# Side-chain changes in a minibinder against a bacterial DNA-binding protein

The target is a DNA-binding protein from the Terrabacteria group, or possibly one domain of it.

Target sequence: MGAREFTRGRRVVARLAHGGDLLEEIAAVAEEHGMRTAELRAIGALQAARLAFYDQSAHEYGEFAVDAPVELIGLLGNVSLKDGAIFVHAHATLAGHDGACVAGHVAPGCVVFAGELVLQELVGEPLEREFDEVTGLALWRDL

Starting minibinder sequence: MPETPYEKSLRVLREALAKGYTDEQAEAALKEAGFSEAHRRVKMNIFREARAKGIDPEKYAYQ

Co-folded model of the target and the binder:
């Protein structure tokens, strides 16, 4: 189906600011380096988290909270443009004090305790998101 | 318990939207609240989208 080739650009390693919002801190790193299309990954720990799950028939996100410290076992995502602005889309696997895991779409409100981010720039025509009527999501245009 | 930077920025943006702030006024409010230039660029993108669509700034982050 739809695919587009990119070449590998710069790789940025960053510490996410203690007490900052996970999504906002990643977006700020992308902004500082002018990265409009990138893949991202991170590990670390959060003081609190908000995760979401998409109701595919209602076209609505449901959100759940983790109001306790967690290990950020893995964060996978990407940076692209939405309405001309840098937008971070990420999914996380989180582990609690007993090792039990929850996972989901990362929503605003994840408070960073410590975070280690890698951004890998993708060089090419920037990926832009737009509303997709079939899914109700903002998906990459032309793909 | 203390307000997180995210909670603070959300409060600032909600007030700016409620008061009908211009871009200059909203950015000045974020700067007064202590946000860096990079973070202000991130939050100003959210402010403009929220204003244009008439939505709460917290909802902008959803895909």
């Amino acid at each position: 189906m739809g695919a587009r080739e990119f070449t590998r650009g710069r790789r940025v390693v960053a510490r996410l600011a203690h007490g900052g919002d996970l999504l906002e801190e990643i977006a700020a790193v992308a902004e500082e380096h002018g990265m409009r299309t990138a893949e991202l990954r991170a590990i670390g720990a959060l003081q609190a988290a908000r995760l979401a799950f998409y109701d595919q028939s209602a076209h609505e996100y449901g959100e759940f909270a983790v109001d306790a410290p967690v290990e950020l076992i893995g964060l996978l995502g990407n940076v692209s443009l939405k309405d001309g602005a840098i937008f971070v889309h990420a999914h996380a696997t989180l582990a609690g004090h007993d090792g039990a895991c929850v996972a989901g779409h990362v929503a605003p409100g994840c408070v960073v305790f410590a975070g280690e981010l890698v951004l890998q720039e993708l060089v090419g025509e920037p990926l832009e998101r737009e509303f997709d009527e079939v899914t109700g999501l903002a998906l990459w245009r032309d793909l | 318990m203390p307000e997180t930077p995210y909670e603070k920025s959300l409060r600032v943006l909600r007030e700016a939207l409620a008061k009908g702030y211009t871009d200059e006024q909203a950015e000045a409010a974020l700067k007064e609240a202590g946000f860096s230039e990079a973070h202000r660029r991130v939050k100003m993108n959210i402010f403009r989208e929220a204003r244009a669509k008439g939505i709460d700034p917290e909802k902008y982050a959803y895909q």

All structures and effects on binding described here are computed predictions, not measurements.

## Helix 3, helix 1 and the C-terminal loop

The sequence containing E49D is predicted to bind the target more tightly than the starting design. In the binder's helix 3, E49 lies against target D83, putting like charges together. The shorter aspartate remains near D83 but no longer presses on it, which may ease the repulsion. Binder V42 and I46 also gain contact with target E24. E49D is carried forward.

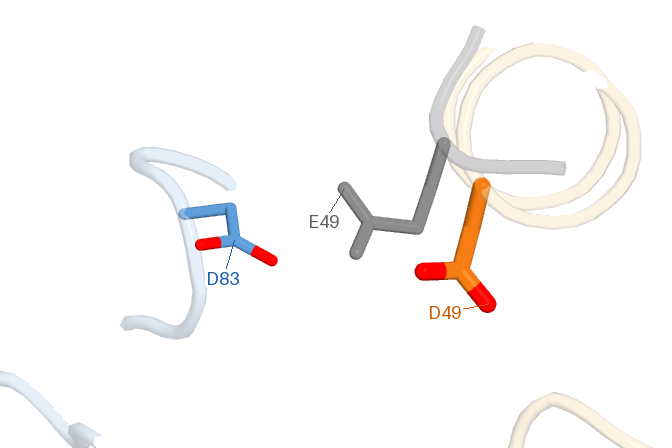
E49D beside target D83, with the old side chain in gray, the new one in orange and the target in blue. The close-ups each come from a single predicted structure, whose polar contacts are dashed; some don't hold up in repeat predictions, and the text doesn't count them.

Carrying Y60R, the binder is expected to bind about as well as the best design so far. In the C-terminal loop, tyrosine's contact with target P108 gives way to arginine's salt bridge with target E24. Hydrogen bonds from binder N45 to target E31 and from binder A61 to target H105 disappear, perhaps offsetting the gain. Y60 stays.

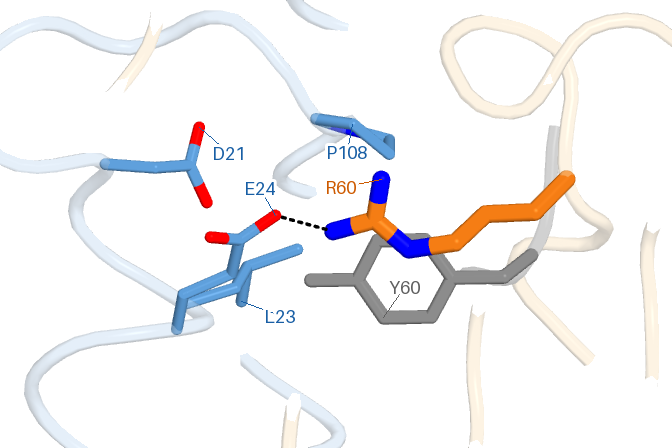
Y60R with target D21, L23, E24 and P108.

If the binder undergoes Y6F, its complex is predicted to form less readily. Without its hydroxyl, this helix 1 ring still meets target D21, P108 and G109 but no longer reaches E24. Binder V42 and I46 also leave E24, so poorer packing around that glutamate may account for the decline.

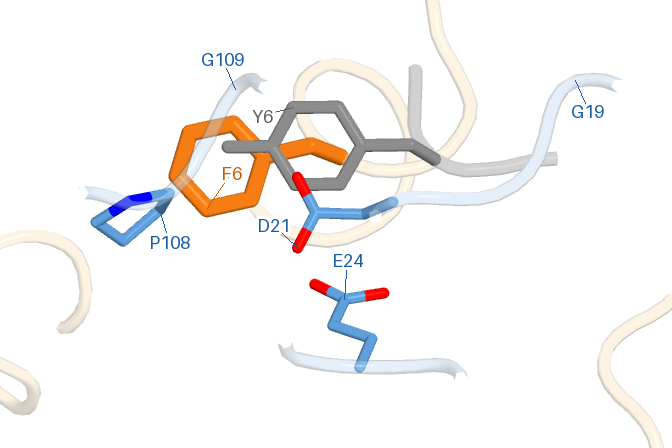
Y6F with target D21, E24, P108 and G109.

Against the target, the Y60I+Q63K form is predicted to perform worse than the best design so far. I60 loses tyrosine's contact with target P108. The binder's last residue, Q63, rests against target F87, H89 and L137 and hydrogen-bonds to H89 and the A138 backbone, whereas lysine makes only a backbone hydrogen bond with target K82. Either change could be responsible, and neither is kept.

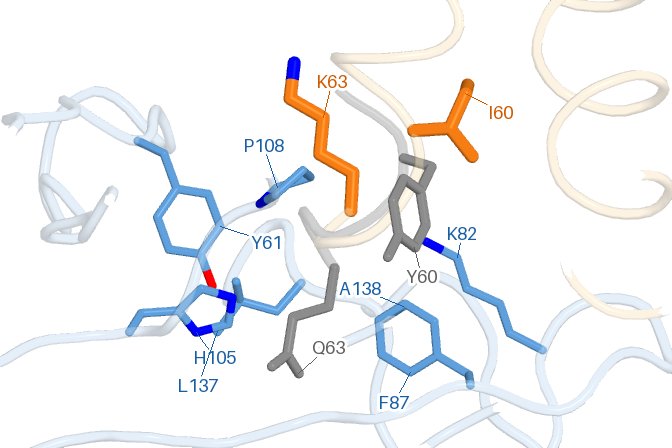
Y60I+Q63K with target K82, F87, P108, L137 and A138.

D49I+Y60V disfavors binding in the prediction. Isoleucine removes the negative charge beside target D83, but neither new side chain settles against the target, and position 60 loses target P108. Any relief from repulsion is apparently outweighed, although the two changes cannot be judged separately.

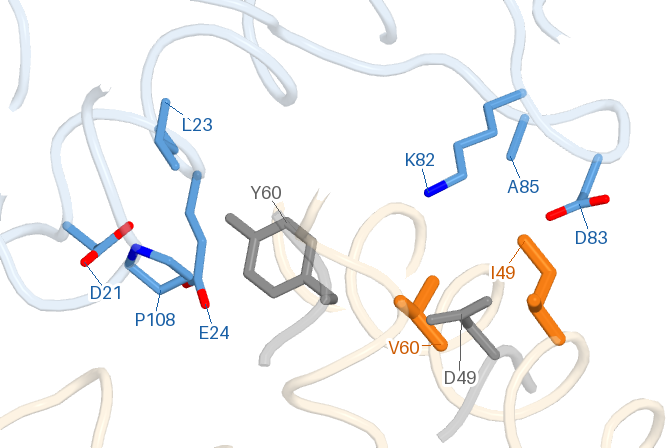
D49I+Y60V with target E24, D83, A85 and P108.

The sequence containing V42A+Q63K is modelled to bind more loosely. On helix 3, V42 spans E24, A27 and A28 of a target helix, while alanine reaches only A27. K63 again exchanges glutamine's network for a backbone hydrogen bond with target K82. Both designs with Q63K fare worse, which casts suspicion on it without isolating it.

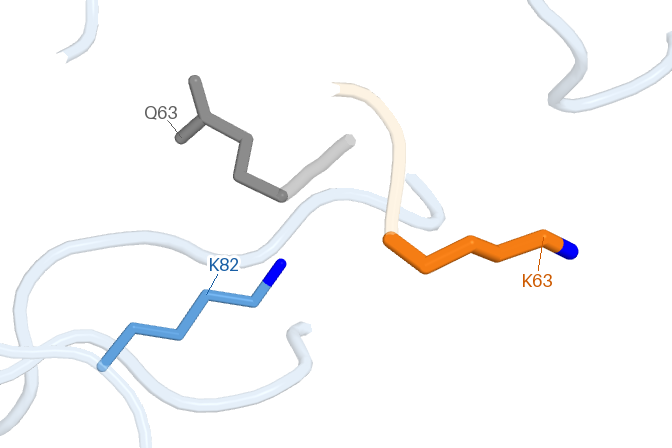
Q63K near target K82, with the old binder laid onto the new pose.

With V42T, the binder is predicted to bind far worse than the best design so far. Threonine keeps target A27 and touches E31, but loses E24 and A28. It has nearly the shape of valine, with a hydroxyl replacing one methyl group. The likely problem is therefore polarity, since the target's alanine side chains offer a hydroxyl no hydrogen-bond partner.

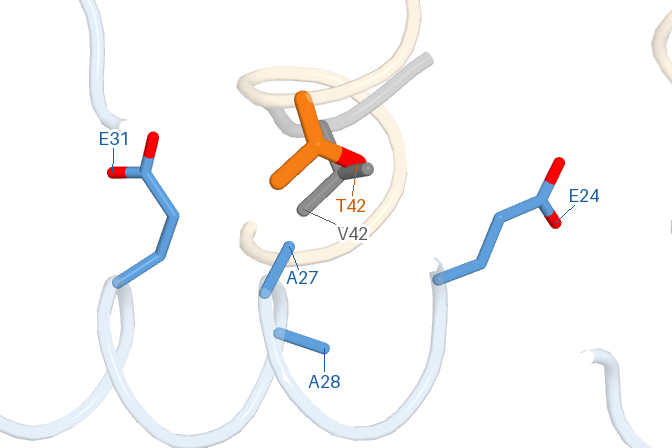
V42T with target E24, A27, A28 and E31.

If the binder takes on A38H, the complex is expected to form less readily. A38 sits against target A28, while the larger histidine lies against target E32 instead. Further along helix 3, V42 and I46 lose target E24, suggesting that the extra bulk disturbs how the two helices meet.

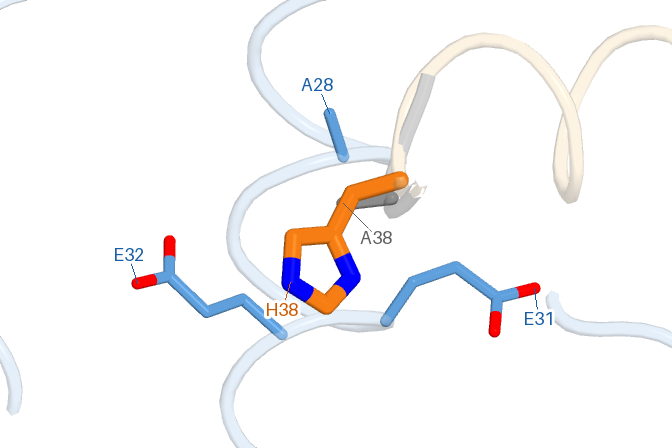
A38H with target A28, E31 and E32.

## The two ends of the binder

The Y62A form is computed to perform worse than the best design so far, which still carries only E49D. In the C-terminal loop, Y62 lies against target A52, Y61, H105 and A107, hydrogen-bonds to E63 and makes a backbone hydrogen bond with K82. Alanine gives all this up and only grazes target P108. It seems too small to cover this patch.

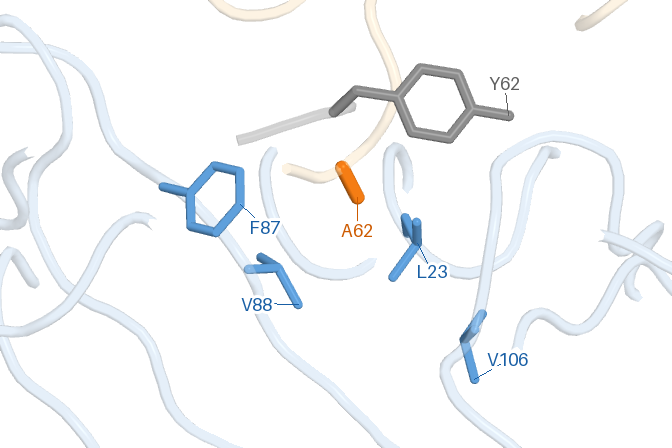
Y62A with target L23, F87, V88 and V106, the old binder laid onto the new pose.

E58G has a roughly neutral influence on predicted binding. Glutamate and glycine alike only brush target P108, so this loop side chain appears to contribute little. Binder K59 gains a salt bridge with target E63, without a net benefit. The change is not kept.

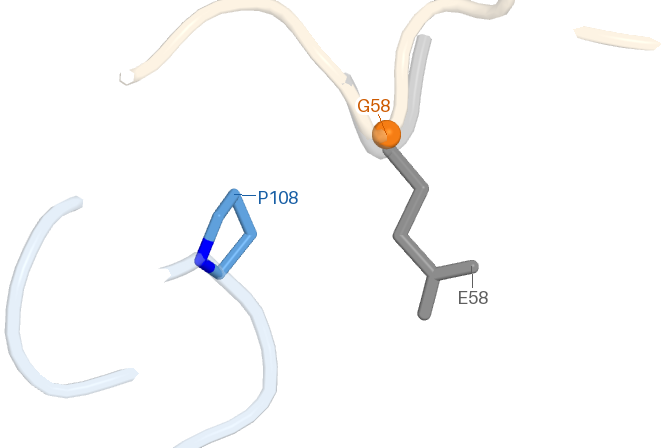
E58G near target P108.

The sequence containing P5L+Y62L is predicted to bind more tightly. In helix 1, P5 touches target G19, while L5 covers G19 and G20, and the backbones of both L5 and Y6 now hydrogen-bond to the G19 backbone. Unlike proline, leucine has a backbone NH to donate, which may enable this pairing. At the other end, L62 loses tyrosine's hydrogen bonds but rests against target Y61, E63 and A107. Neither change is tested alone, and they go forward together.

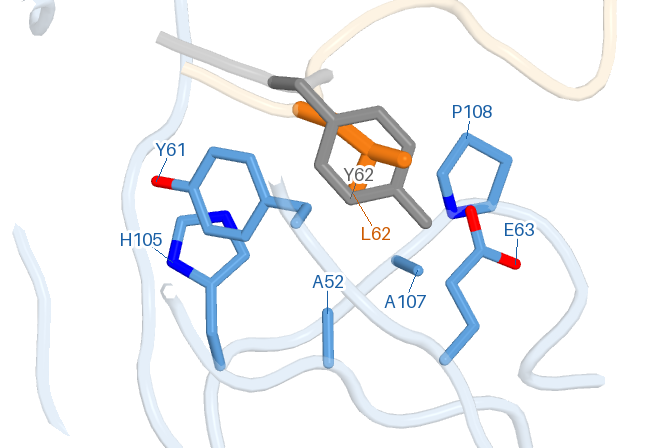
Y62L with target A52, Y61, E63, H105 and A107.

## The helices and loop residues 59 and 62

Carrying S9K+H39W, the binder is expected to bind far worse than the best design so far. Beforehand, S9 in helix 1 lightly touches target E24, and H39 in helix 3 hydrogen-bonds to target E25 while lying against E25 and A28. Both replacements are larger and might crowd the interface. However, the new design cannot be placed reliably on the target, so no new contacts are available to explain the result.

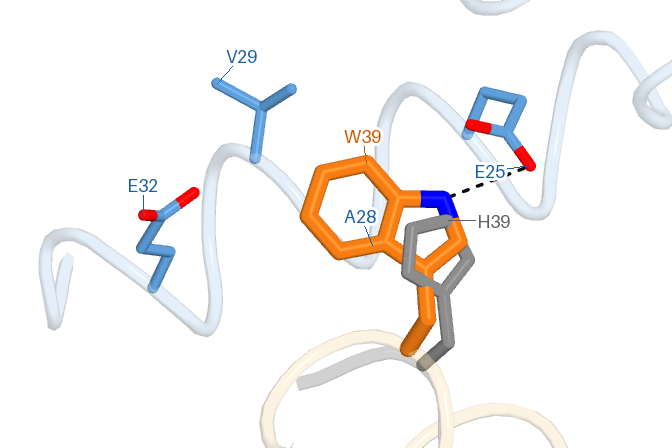
H39W with target E25, A28, V29 and E32.

If the binder undergoes K59P, its complex is predicted to form far less readily. In the best design so far, K59 makes a salt bridge with target E63, whereas proline has no lasting contact. Proline also restricts the backbone, which may hinder the placement of the loop residues that follow.

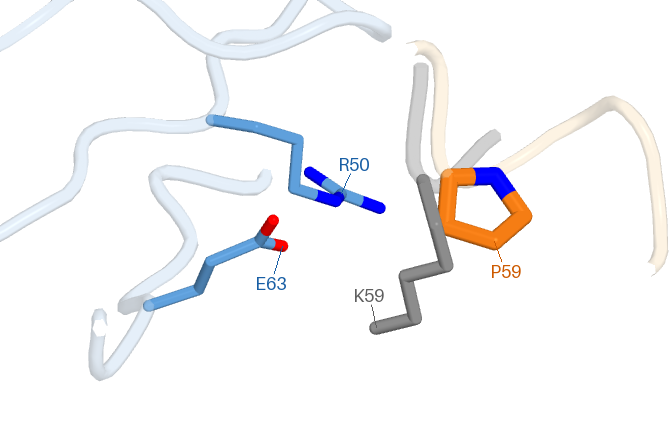
K59P with target R50 and E63.

Against the target, the L62K form is modelled to perform worse than the best design so far. Leucine's packing against target Y61, E63 and A107 shrinks to a glancing contact with E63, and binder K59 loses its salt bridge. Despite the nearby acid, this patch seems to prefer a large uncharged side chain.

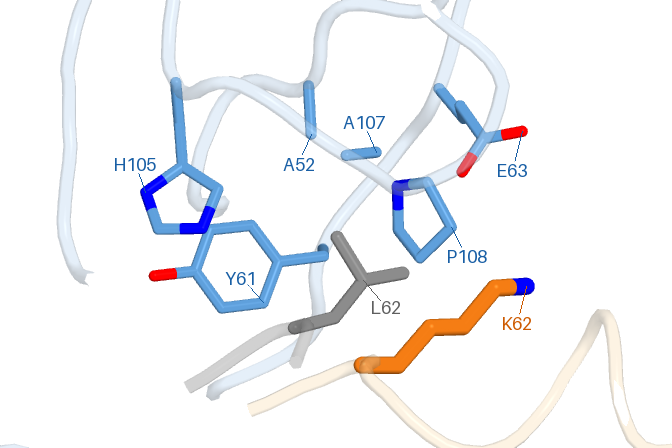
L62K with target Y61, E63, H105 and A107.

K59L in the binder's loop is predicted to disfavor binding. Leucine cannot replace the salt bridge to target E63 and finds no other stable contact. Proline loses the same bridge and fares worse still, consistent with an added penalty from its backbone.

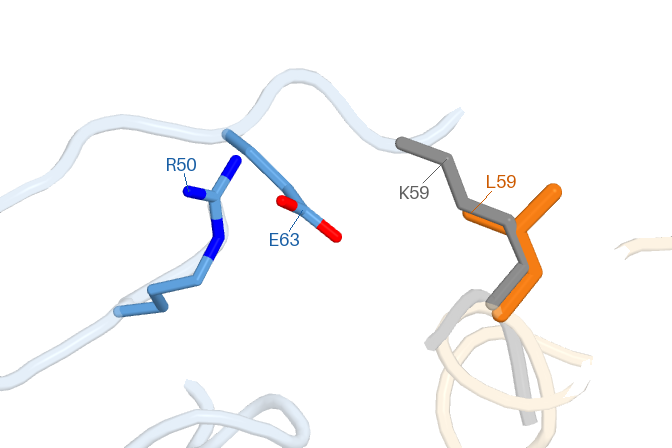
K59L with target R50 and E63.

## Around target G19 and E24

The sequence containing L5A is computed to bind more loosely. Alanine only skims target G19, the backbone hydrogen bonds from binder positions 5 and 6 vanish, and binder T4 loses target G19 and V111. Alanine also has a backbone NH, so removing proline is evidently not enough. Leucine's bulk probably holds the helix end where those bonds can form.

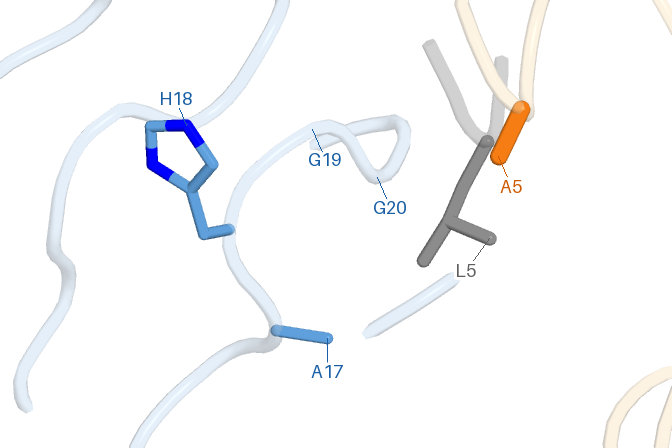
L5A with target A17, H18, G19 and G20.

Carrying K43F, the binder is predicted to bind better than the best design so far. This helix 3 position gives up a salt bridge with target E24 and lays an aromatic ring against the same residue. Binder Y6 gains contact with target G20 and E24, although it and T4 leave target V111. Glutamate has methylene groups as well as a charge, and snug packing around them may be worth more here than the lysine's ion pair. K43F is carried forward.

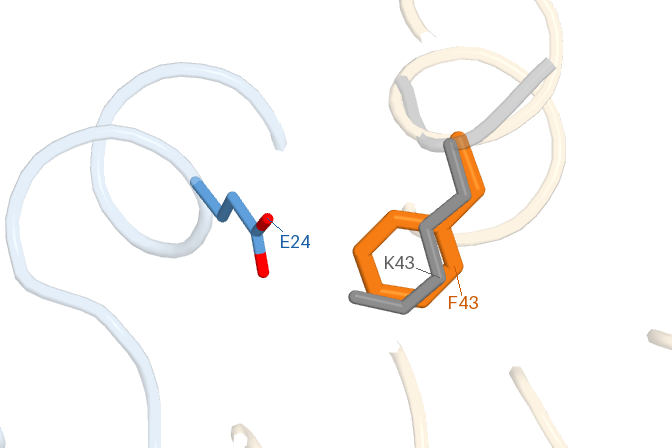
K43F beside target E24.

If the binder now undergoes Y60R, its complex is expected to form more readily. In this background Y60 has no steady partner, while arginine forms a salt bridge with target E24 and rests against P108. Binder L62 also gains target H105, and Q63 hydrogen-bonds to target Y61. The same change is neutral in the earlier background, where Y60 has a contact to lose and K43 already pairs with E24. K43F may have freed that charge for arginine, though the backgrounds also differ at positions 5 and 62. Y60R is kept.

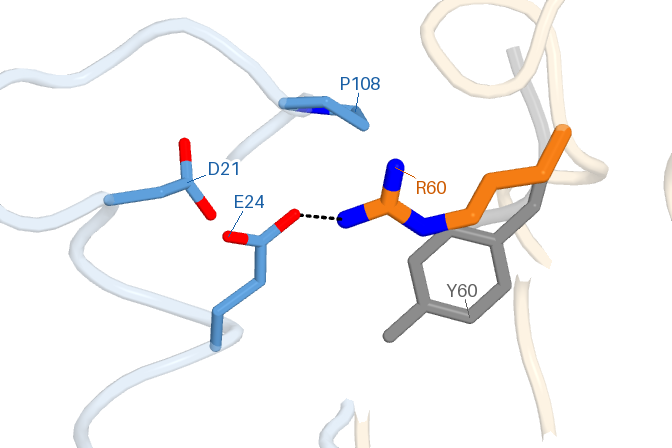
Y60R with target D21, E24 and P108.

The Y6S form is predicted to perform worse than the best design so far. Serine keeps the backbone pairing with target G19 and the contacts with G20 and D21, and even adds a side-chain hydrogen bond to the G19 backbone. It cannot reach target E24 or G109, however, and the new bond apparently does not repay that loss.

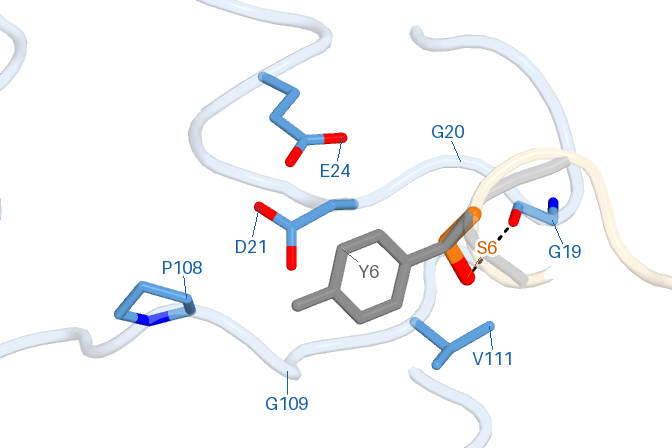
Y6S with target G19, G20, D21, E24 and G109.

## The whole interface

The best design overall carries P5L+K43F+E49D+Y60R+Y62L. It is predicted to bind far better than the starting design, and its interface is modelled with confidence.

Final sequence: MPETLYEKSLRVLREALAKGYTDEQAEAALKEAGFSEAHRRVFMNIFRDARAKGIDPEKRALQ

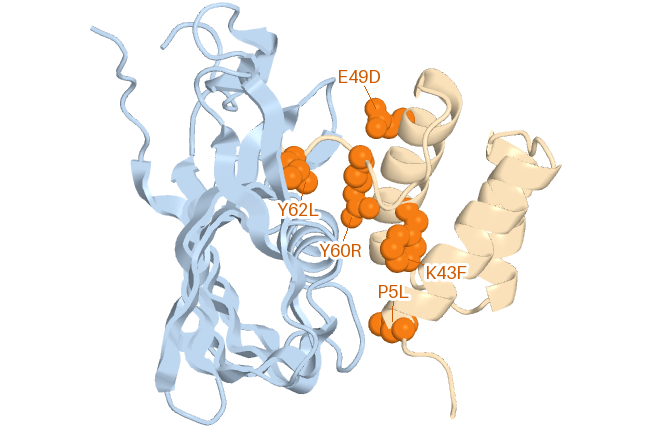
The final complex, with the target in pale blue, the binder in pale orange and the side chains that differ from the start as orange spheres.

At the target's G19–D21 loop, the predictions favor backbone pairing supported by large side chains: leucine at binder position 5 and tyrosine at 6. Alanine at 5 fares worse, as does serine or phenylalanine at 6.

Along the target helix bearing E24, A27 and A28, they favor a small residue at binder position 38, nonpolar valine at 42 and phenylalanine at 43. H39 supplies a hydrogen bond to target E25, though it is never changed alone. Polar threonine at 42 and the S9K+H39W pair are especially worth avoiding. Further along helix 3, aspartate is preferred to glutamate at 49.

In the binder's C-terminal loop, the predictions favor arginine at 60 to pair with target E24, in the background that has F43. Position 62 suits a large uncharged residue such as leucine, and not alanine or lysine. Glutamine at 63 offers hydrogen bonds to target Y61, H89 and A138, although it is replaced only in paired changes. Lysine at 59 is preferred to leucine and especially to proline, even though its salt bridge is not among the final design's contacts.